# Nanobody design against a Streptomyces peptidase inhibitor

Target, a peptidase inhibitor from Streptomyces (possibly one domain of it): MNIRSNVRQRLALTAAAAAAAGGLALAPAAGAFAAPAPTQHGSVTLQRAPGNCPRGYLCVYPKPNYKGTPKKVAGNNRDLRRYGGAFSHPWSAFNNGTRCNVTVYERPNYRGGHAKLNRGTGWTYIGGNIMTIYSNKWC

Starting nanobody, numbered sequentially along the chain: QVQLVESGGGLVQVGGSLRLSCVVSGSDFDNLIVGWYRQAPGKRREMVADIFLSTYKKYAGSVKGRFTISRDNAKKTSYLQMNNVKPEDTGVYYCRLRSPGSYWGQGTQVTVSS

Predicted starting complex, target first:
């Protein structure tokens, strides 16, 4: 087994992003902070959108960590099979939508296995062969 | 930083069951693939099962229908339920967290006895 991922150790940042310990865009740690001994902030929850993922788009990448040229889609899409590439073998994906979460589906027409990807977050390593993204629906 | 600790290995009779556990720390466990691999003496390490999120699972053909992978994200733990075990299931079982690299546990021995 000679598989050394070409993606660098930048994934140490993955732990930081995952440390979004409930720090989704919501971070209202709620003024309960009034007398906090430690001044901890959940700022690590927000993932920075990749520069090639425009606002309003779901971006699906052919490599981990949002690398490579993504396939980008806006709105609801009943059948993404015609785009091929990263939708058939997704390695990473980012939801740069402006309003809500996106649900992705393994089959066209919002069918089959599915998962919700929260707005402003992404999956840094899907692995390319464990799922497909053949339809998507926002909200 | 990332640490994976397997447990639950041991001796099991042919046809019996065993449940392995892998506790993961120091990572974005919920959003990464967790897998189980095994290595029998004199053989290469082989994939047994992978799970992404709670929904997407893949199994080696030799274990389909007998083994079930699962995860509990609150406990940062993956499980491998091994049912109807066979002598060829004997080996060291490794937990793997797949990020752009891979993190491996130290392994837990499973021995299937007749």
């Amino acid at each position: 087994m000679n598989i050394r991922s070409n993606v660098r150790q930048r994934l140490a940042l993955t732990a930081a992003a995952a440390a979004a310990a409930g720090g989704l865009a919501l971070a209202p740690a709620a003024g309960a902070f009034a007398a906090p001994a430690p001044t901890q902030h959940g700022s690590v929850t927000l993932q920075r959108a990749p520069g090639n993922c425009p606002r309003g788009y779901l971006c699906v990448y052919p490599k981990p960590n949002y690398k490579g040229t993504p396939k980008k889609v806006a709105g609801n899409n009943r059948d993404l099979r015609r785009y091929g590439g990263a939708f058939s073998h997704p390695w990473s994906a980012f939801n740069n939508g402006t309003r809500c979460n996106v649900t992705v589906y393994e089959r066209p027409n919002y069918r089959g296995g599915h998962a919700k990807l929260n707005r402003g977050t992404g999956w840094t390593y899907i692995g390319g062969n464990i799922m497909t993204i053949y339809s998507n629906k926002w909200c | 930083q990332v640490q994976l600790v397997e447990s639950g290995g041991g001796l099991v009779q042919v046809g019996g069951s065993l449940r392995l556990s892998c506790v993961v720390s120091g990572s974005d466990f919920d959003n990464l693939i967790v897998g189980w691999y095994r290595q029998a003496p004199g053989k290469r390490r082989e994939m047994v099962a992978d799970i992404f999120l709670s929904t997407y699972k893949k199994y080696a053909g030799s274990v389909k229908g007998r083994f079930t992978i699962s995860r509990d994200n609150a406990k940062k733990t993956s499980y491998l339920q091994m049912n109807n075990v066979k002598p060829e299931d004997t080996g060291v079982y490794y937990c793997r967290l797949r990020s752009p690299g891979s993190y491996w546990g130290q392994g837990t021995q499973v021995t299937v006895s007749s």

All structures and changes in binding described here are computed predictions, not measurements.

## Design 1: Asp28Trp + Leu32Tyr + Phe52Val

This design ranks far lower than the starting nanobody. In CDR2, Phe52 lies against target Trp123, Ile126, Ile130 and Met131, whereas the smaller valine keeps only the isoleucines, and the binder adopts a different pose. Neither new CDR1 aromatic finds a stable partner. Poorer filling of the hydrophobic patch is a plausible cause, though the mutations are not separated.

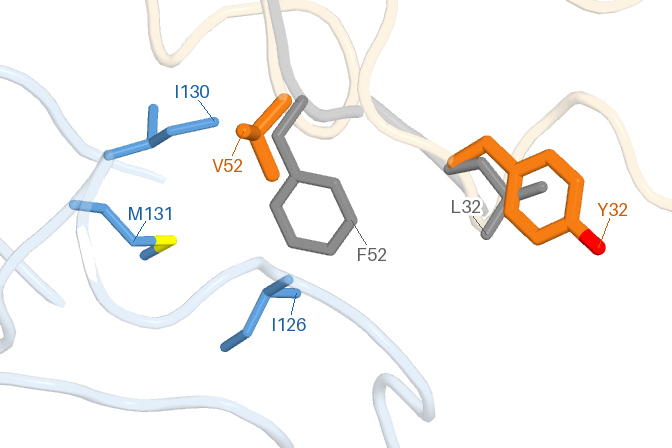
Phe52Val and Leu32Tyr near target Ile126, Ile130 and Met131, with the old binder overlaid on the new pose (old side chains gray, new ones orange, target residues blue). These views use one predicted model apiece and draw its polar contacts as dashes; only those that persist from model to model count as bonds in the text.

## Design 2: Thr55Leu

The result is a large predicted loss. Thr55, in CDR2, only grazes target Gly113 and His114, and with leucine there the binder cannot be placed reliably. Such light contacts do not explain so large an effect.

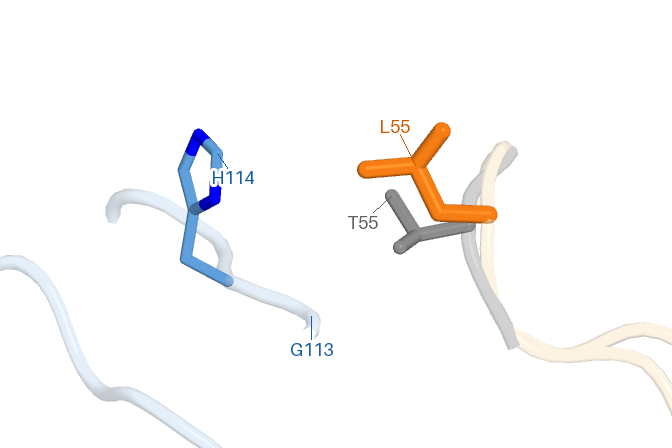
Thr55Leu beside target Gly113 and His114, with the variant overlaid on the earlier pose.

## Design 3: Tyr56Phe

The modelled interface improves, and this design becomes the current lead. Tyr56, in CDR2, rests against target Glu106, Gly113, Ala115, Ile130 and Met131. In a shifted pose, phenylalanine trades Ile130 for His114 and keeps the rest. Only the hydroxyl is removed, which suggests that this site suits a plain ring with no polar group to desolvate.

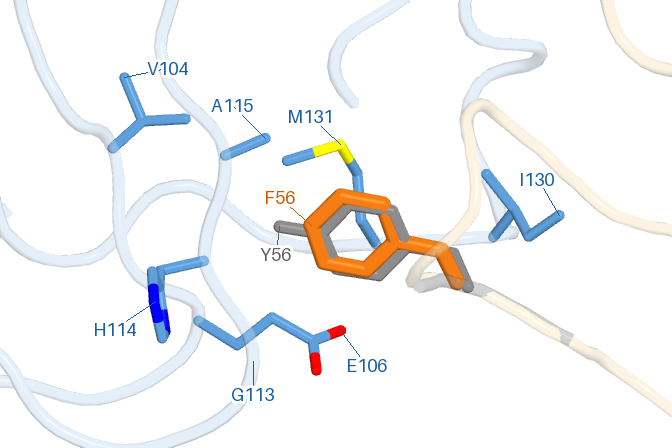
Tyr56Phe among target Val104, Glu106, Gly113, His114, Ala115, Ile130 and Met131.

## Design 4: Asp50Asn + Phe52Asn + Thr55Val + Arg98Tyr

These mutations are predicted to diminish binding sharply, and no dependable pose emerges. In the current lead, Asp50 brushes target Ile130, Thr55 sits against target Gly113, and Arg98 in CDR3 hydrogen-bonds to target Tyr125. A polar asparagine seems a poor match for the hydrophobic surroundings of Phe52, but any of the mutations could contribute.

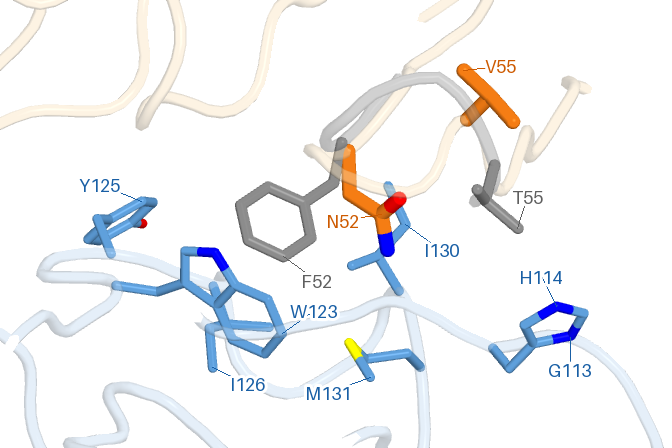
Phe52Asn and Thr55Val overlaid on the earlier pose, with target Gly113, His114, Trp123, Ile126, Ile130 and Met131 among the residues drawn.

## Design 5: Phe56Trp

Tryptophan ranks lower than the current lead's phenylalanine. It retains target Gly113, His114, Ala115 and Met131 and reaches Ile130, but loses Glu106 as the pose shifts. The larger ring may fit only by displacing the binder.

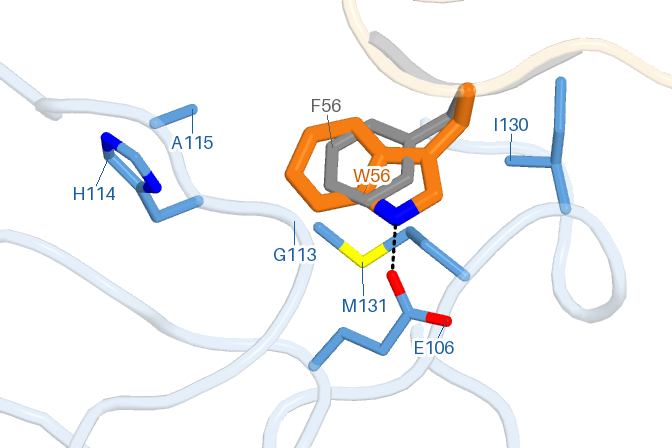
Phe56Trp near target Glu106, Gly113, His114, Ala115, Ile130 and Met131, with the old binder overlaid on the new pose.

## Design 6: Asp50Arg + Lys58Asn + Arg98Thr

The modelled interface deteriorates. Asn58 in CDR2 stays against target Ile130 but lacks the lysine's hydrogen bond to the backbone of target Asn129. Thr98 likewise keeps contact with target Tyr125 without the arginine's hydrogen bond. Arg50 only skims target Asn129 and Ile130, and the shifted pose settles Ser99 against Tyr125. The shorter side chains may give up more than these additions repay.

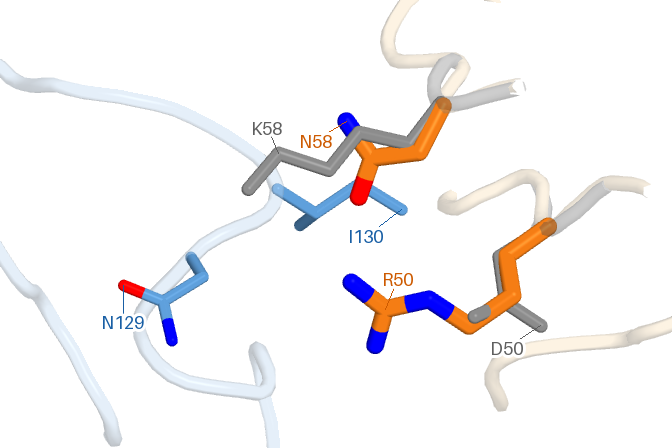
Lys58Asn and Asp50Arg near target Asn129 and Ile130, with the old binder overlaid on the new pose.

## Design 7: Phe52Val

On its own, this mutation brings a large predicted loss and leaves the binder's placement uncertain. Valine is hydrophobic but probably too short to span target Trp123, Ile126, Ile130 and Met131 as the phenyl ring does. It could therefore account for much of the drop in design 1.

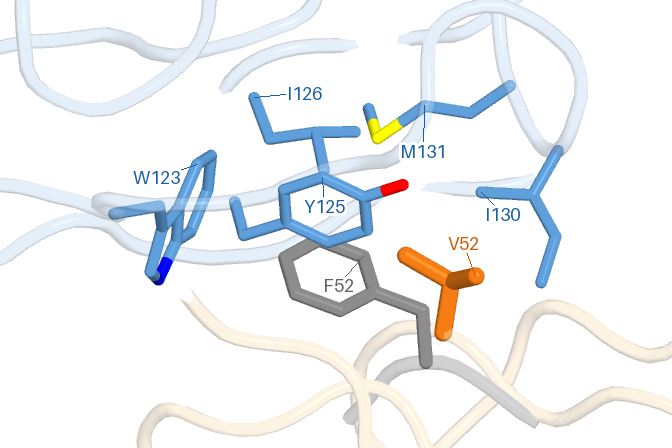
Phe52Val overlaid on the earlier pose, among target Trp123, Tyr125, Ile126, Ile130 and Met131.

## Design 8: Ile33Leu + Phe52Pro + Thr55Asn

The combination ranks far below the current lead, without a trustworthy pose. It alters Ile33 in CDR1, which lies against target Tyr125 and Ile126, and Thr55 beside target Gly113. Proline at 52 is the likeliest culprit, since it removes the aromatic ring and constrains the CDR2 backbone.

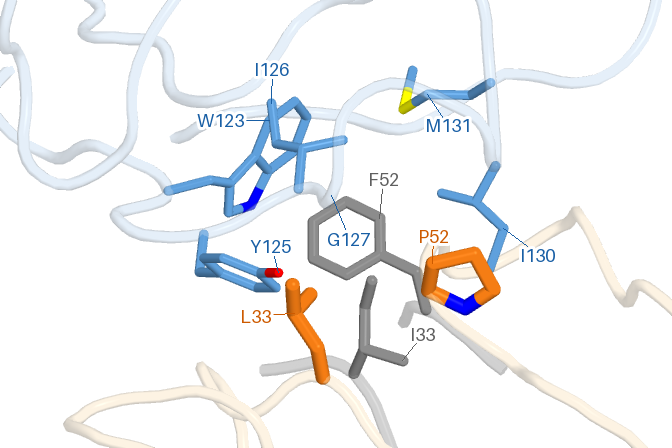
Phe52Pro and Ile33Leu overlaid on the earlier pose, near target Trp123, Tyr125, Ile126, Gly127, Ile130 and Met131.

## Design 9: Leu32Gln + Thr55Leu + Ser99Leu

Predicted binding is essentially unchanged, and the current lead stays. Position 32 has no lasting target contact either way, and position 99 in CDR3 only brushes target Tyr125. Leu55 exchanges the threonine's contact with target Gly113 for a light touch on His114. The pose shifts, and Lys58 loses its hydrogen bond to target Asn129. Compared with design 2, the effect of Leu55 appears to depend on the surrounding sequence.

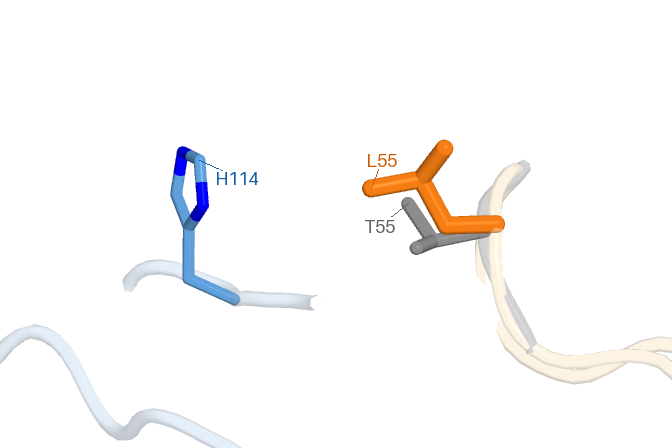
Thr55Leu beside target His114, with the old binder overlaid on the new pose.

## Design 10: Phe52Tyr + Leu53Trp + Phe56Pro + Arg98Leu

Here the modelled interface deteriorates severely, and no pose is convincing. Position 52 gains a hydroxyl in hydrophobic surroundings, and Leu53, which rests on target Trp123, becomes much bulkier. Position 56 loses its ring, while Leu98 cannot make the arginine's hydrogen bond to target Tyr125. The individual effects cannot be told apart.

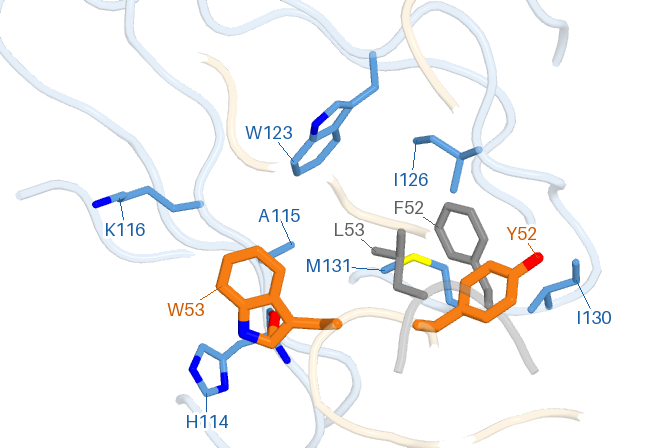
Phe52Tyr and Leu53Trp near target His114, Ala115, Lys116, Trp123, Ile126, Ile130 and Met131.

## Design 11: Phe52Tyr + Phe56Trp + Lys58Pro + Ser99Ala

A steep predicted loss follows, again with no reliable placement. Both phenylalanines beside target Met131 grow larger, and proline removes the lysine side chain that meets target Asn129 and Ile130. Ser99 has little contact to lose. Trp56 is already unfavorable alone, and crowding or backbone strain may add to its cost.

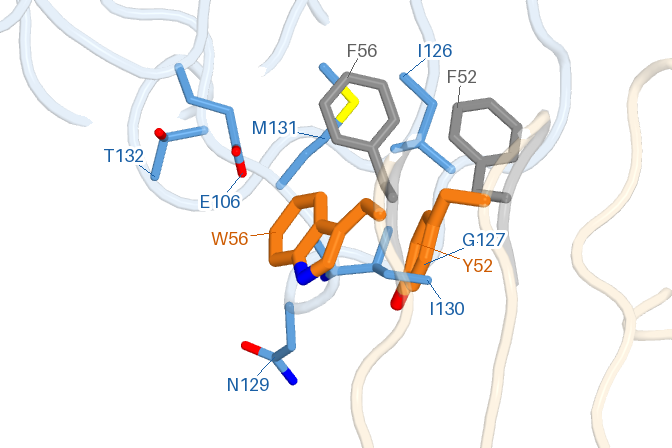
Phe56Trp and Phe52Tyr overlaid on the earlier pose, with target Glu106, Ile126, Asn129, Ile130 and Met131 among the residues drawn.

## Design 12: Leu32Pro + Leu53Val + Phe56Arg + Arg98Val

This design ranks much lower. The binder takes a different pose, in which Pro32 meets target Ala115 and Trp123 while Val53 leaves Trp123 and just reaches His114. Arg56 only skims target Glu106, Ile130 and Met131, and Val98 only skims target Tyr125 and Ile126. Close packing gives way to glancing contacts, and a positive charge near Glu106 does not appear to compensate.

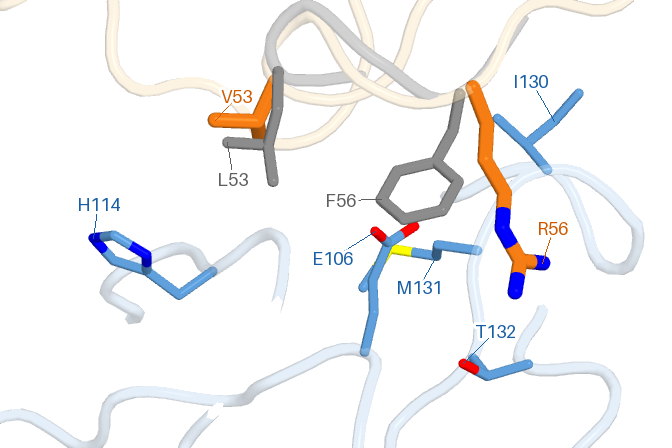
Phe56Arg and Leu53Val near target Glu106, His114, Ile130, Met131 and Thr132, with the old binder overlaid on the new pose.

## Design 13: Ile33Leu + Thr55Leu + Ser99Leu

Together these are predicted to boost binding, and all three carry forward in the current lead. Leu33 keeps target Tyr125 but lets go of Ile126, Leu55 moves from target Gly113 to the edge of His114, and Leu99 has no persistent contact. In the shifted pose, Lys58 lies against target Asn129 instead of hydrogen-bonding to it.

The contacts do not explain the gain. Design 9 shares Leu55 and Leu99, so the difference points to introducing Leu33, retaining Leu32, or both.

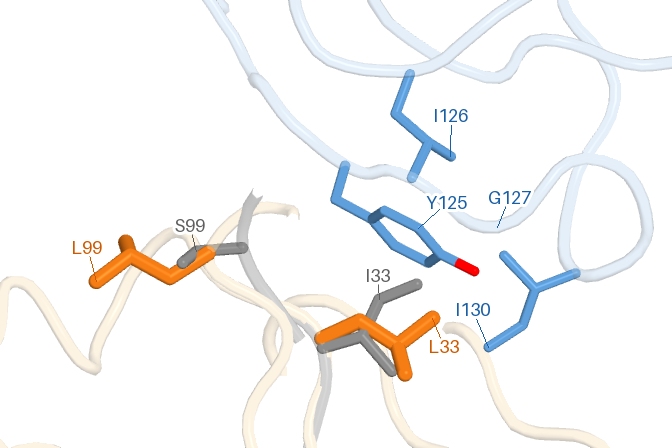
Ile33Leu and Ser99Leu near target Tyr125, Ile126, Gly127 and Ile130, with the old binder overlaid on the new pose.

## Design 14: Phe52Val + Lys57Tyr + Arg98Trp

The outcome is a heavy predicted loss. In a different pose, Val52 again keeps target Ile126 and Ile130 but loses Trp123 and Met131. Tyr57 touches target Ile130 as lightly as the lysine does, and Trp98 lies against target Tyr125 without a hydrogen bond. Aromatic rings added elsewhere do not seem to replace the one at 52.

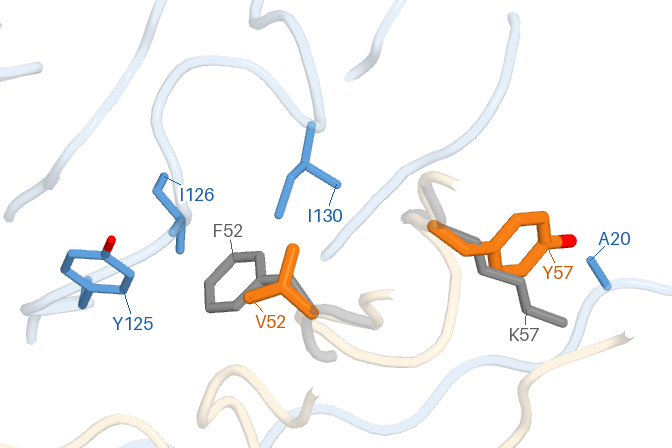
Phe52Val and Lys57Tyr with target Ala20, Tyr125, Ile126 and Ile130, the old binder overlaid on the new pose.

## Design 15: Asp28Ala + Asp30Arg + Arg98Val + Gly101Pro

This design ranks higher and becomes the current lead, keeping all four mutations. The CDR1 aspartates lose faint contacts with target Ser43 and His41, and neither their replacements nor Pro101 engages the target steadily. Val98 maintains contact with target Tyr125 without the arginine's hydrogen bond, so that bond is dispensable here.

As the pose shifts, Leu99 gains a backbone hydrogen bond to target Thr124, and Pro100 settles against the same residue. Valine and proline may stiffen CDR3 in a helpful shape, although no mutation is tested alone.

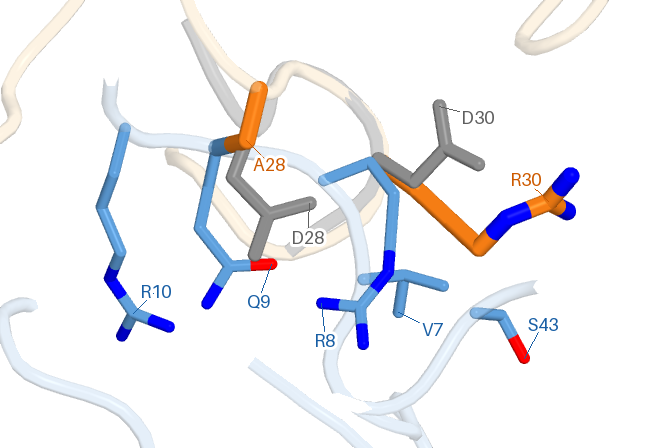
Asp28Ala and Asp30Arg with target Val7, Arg8, Gln9, Arg10 and Ser43, the old binder overlaid on the new pose.

## Design 16: Ser27Gly + Leu33Val + Leu53Ile

Despite its conservative chemistry, this set is predicted to diminish binding greatly. Position 27 stays out of contact, and Val33 meets target Ile126 as well as Tyr125. Ile53 only grazes target Ala115 and Trp123, where leucine sits firmly on Trp123. The pose shifts, breaking the Leu99 hydrogen bond and parting Pro100 from target Asn65 and Thr124. Side chains branched close to the backbone may reseat the binder at the expense of CDR3.

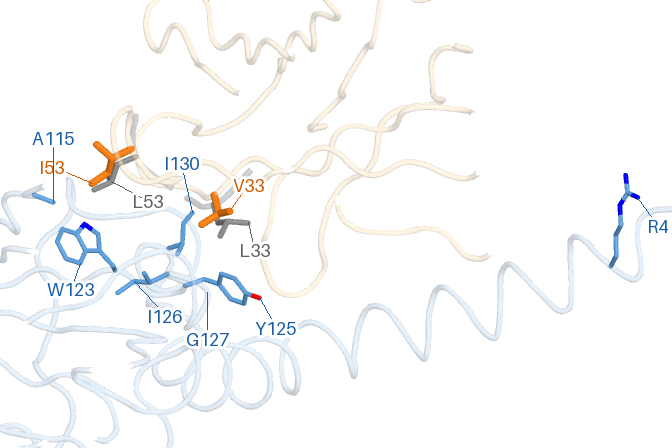
Leu33Val and Leu53Ile with target Arg4, Ala115, Trp123, Tyr125, Ile126, Gly127 and Ile130.

## Design 17: Phe52Leu

Leucine ranks far lower than phenylalanine. It keeps target Ile126, Ile130 and Met131 but misses Trp123. In the shifted pose, Leu33 takes up contact with Ile130, Phe56 loses it, and Lys58 regains its hydrogen bond to target Asn129. Together with the valine results, this suggests that position 52 needs the ring's reach to Trp123 as well as hydrophobicity.

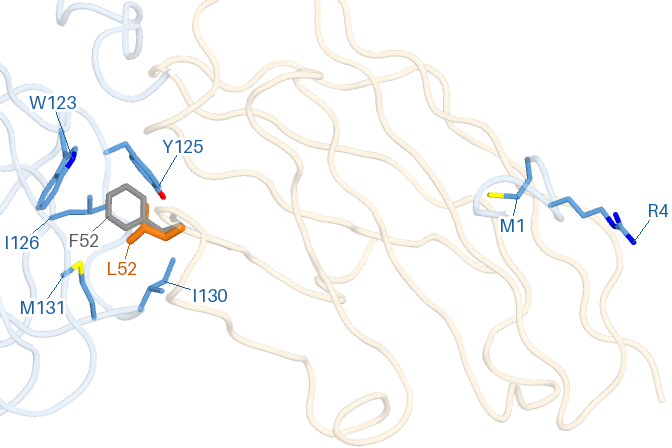
Phe52Leu with target Met1, Arg4, Trp123, Tyr125, Ile126, Ile130 and Met131.

## Design 18: Arg30Tyr + Asn31Tyr + Phe52Pro + Phe56Gly

The predicted loss is large, and the pose cannot be established. Arg30 has no steady partner to lose, but Asn31 rests on target Trp123. Removing both CDR2 phenyl rings probably strips away the main hydrophobic contact, so little can be learned about the CDR1 tyrosines.

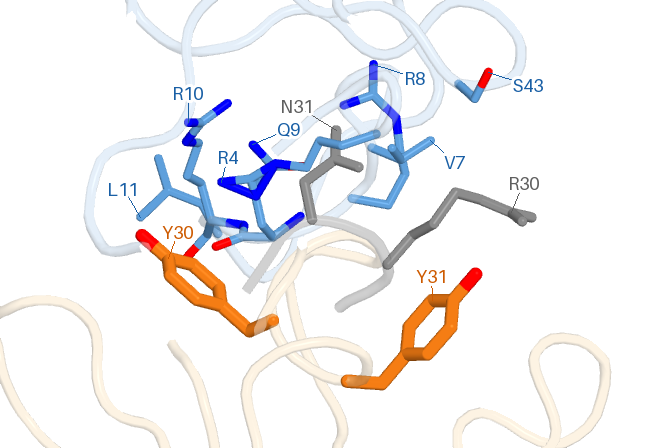
Asn31Tyr and Arg30Tyr overlaid on the earlier pose, with target Arg4, Val7, Arg8, Gln9, Arg10, Leu11 and Ser43.

## The best design and what the target favors

Design 15 is the best overall, ranking far higher than the start with a confidently predicted interface. It carries Asp28Ala + Asp30Arg + Ile33Leu + Thr55Leu + Tyr56Phe + Arg98Val + Ser99Leu + Gly101Pro.

Its sequence: QVQLVESGGGLVQVGGSLRLSCVVSGSAFRNLLVGWYRQAPGKRREMVADIFLSLFKKYAGSVKGRFTISRDNAKKTSYLQMNNVKPEDTGVYYCRLVLPPSYWGQGTQVTVSS

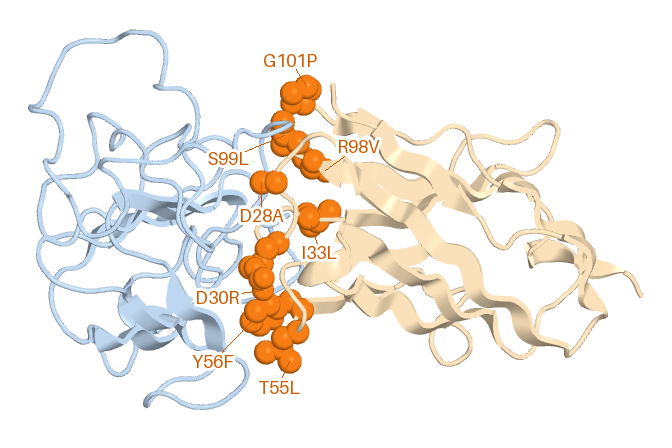
The final complex, with the target pale blue, the binder pale orange and side chains that differ from the start as orange spheres.

The predictions favor a largely hydrophobic interface built on two CDR2 phenylalanines. Phe52 spans target Trp123, Ile126, Ile130 and Met131, and every design that replaces it ranks far lower. Phe56 covers target Glu106, Gly113 to Ala115, Ile130 and Met131, where it outranks both tyrosine and tryptophan.

Around them, the best model places Asn31 and Leu53 on target Trp123, Leu55 on target Gly113, and Lys58 along target Asn129 and Ile130. Nonpolar Leu33, Val98 and Pro100 meet target Tyr125. Pro100 also reaches target Asn65 and Thr124, and Leu99 hydrogen-bonds to Thr124 through the backbone. These preferences are less certain, since the supporting residues are either unchanged or gained in groups, and Leu55 alone ranks far lower in the starting sequence.

The predictions argue against shrinking position 52, enlarging position 56 and, more tentatively, pairing valine at 33 with isoleucine at 53. They favor keeping both rings seated and CDR3 close to target Thr124 and Tyr125, even without the original side-chain hydrogen bonds from positions 58 and 98.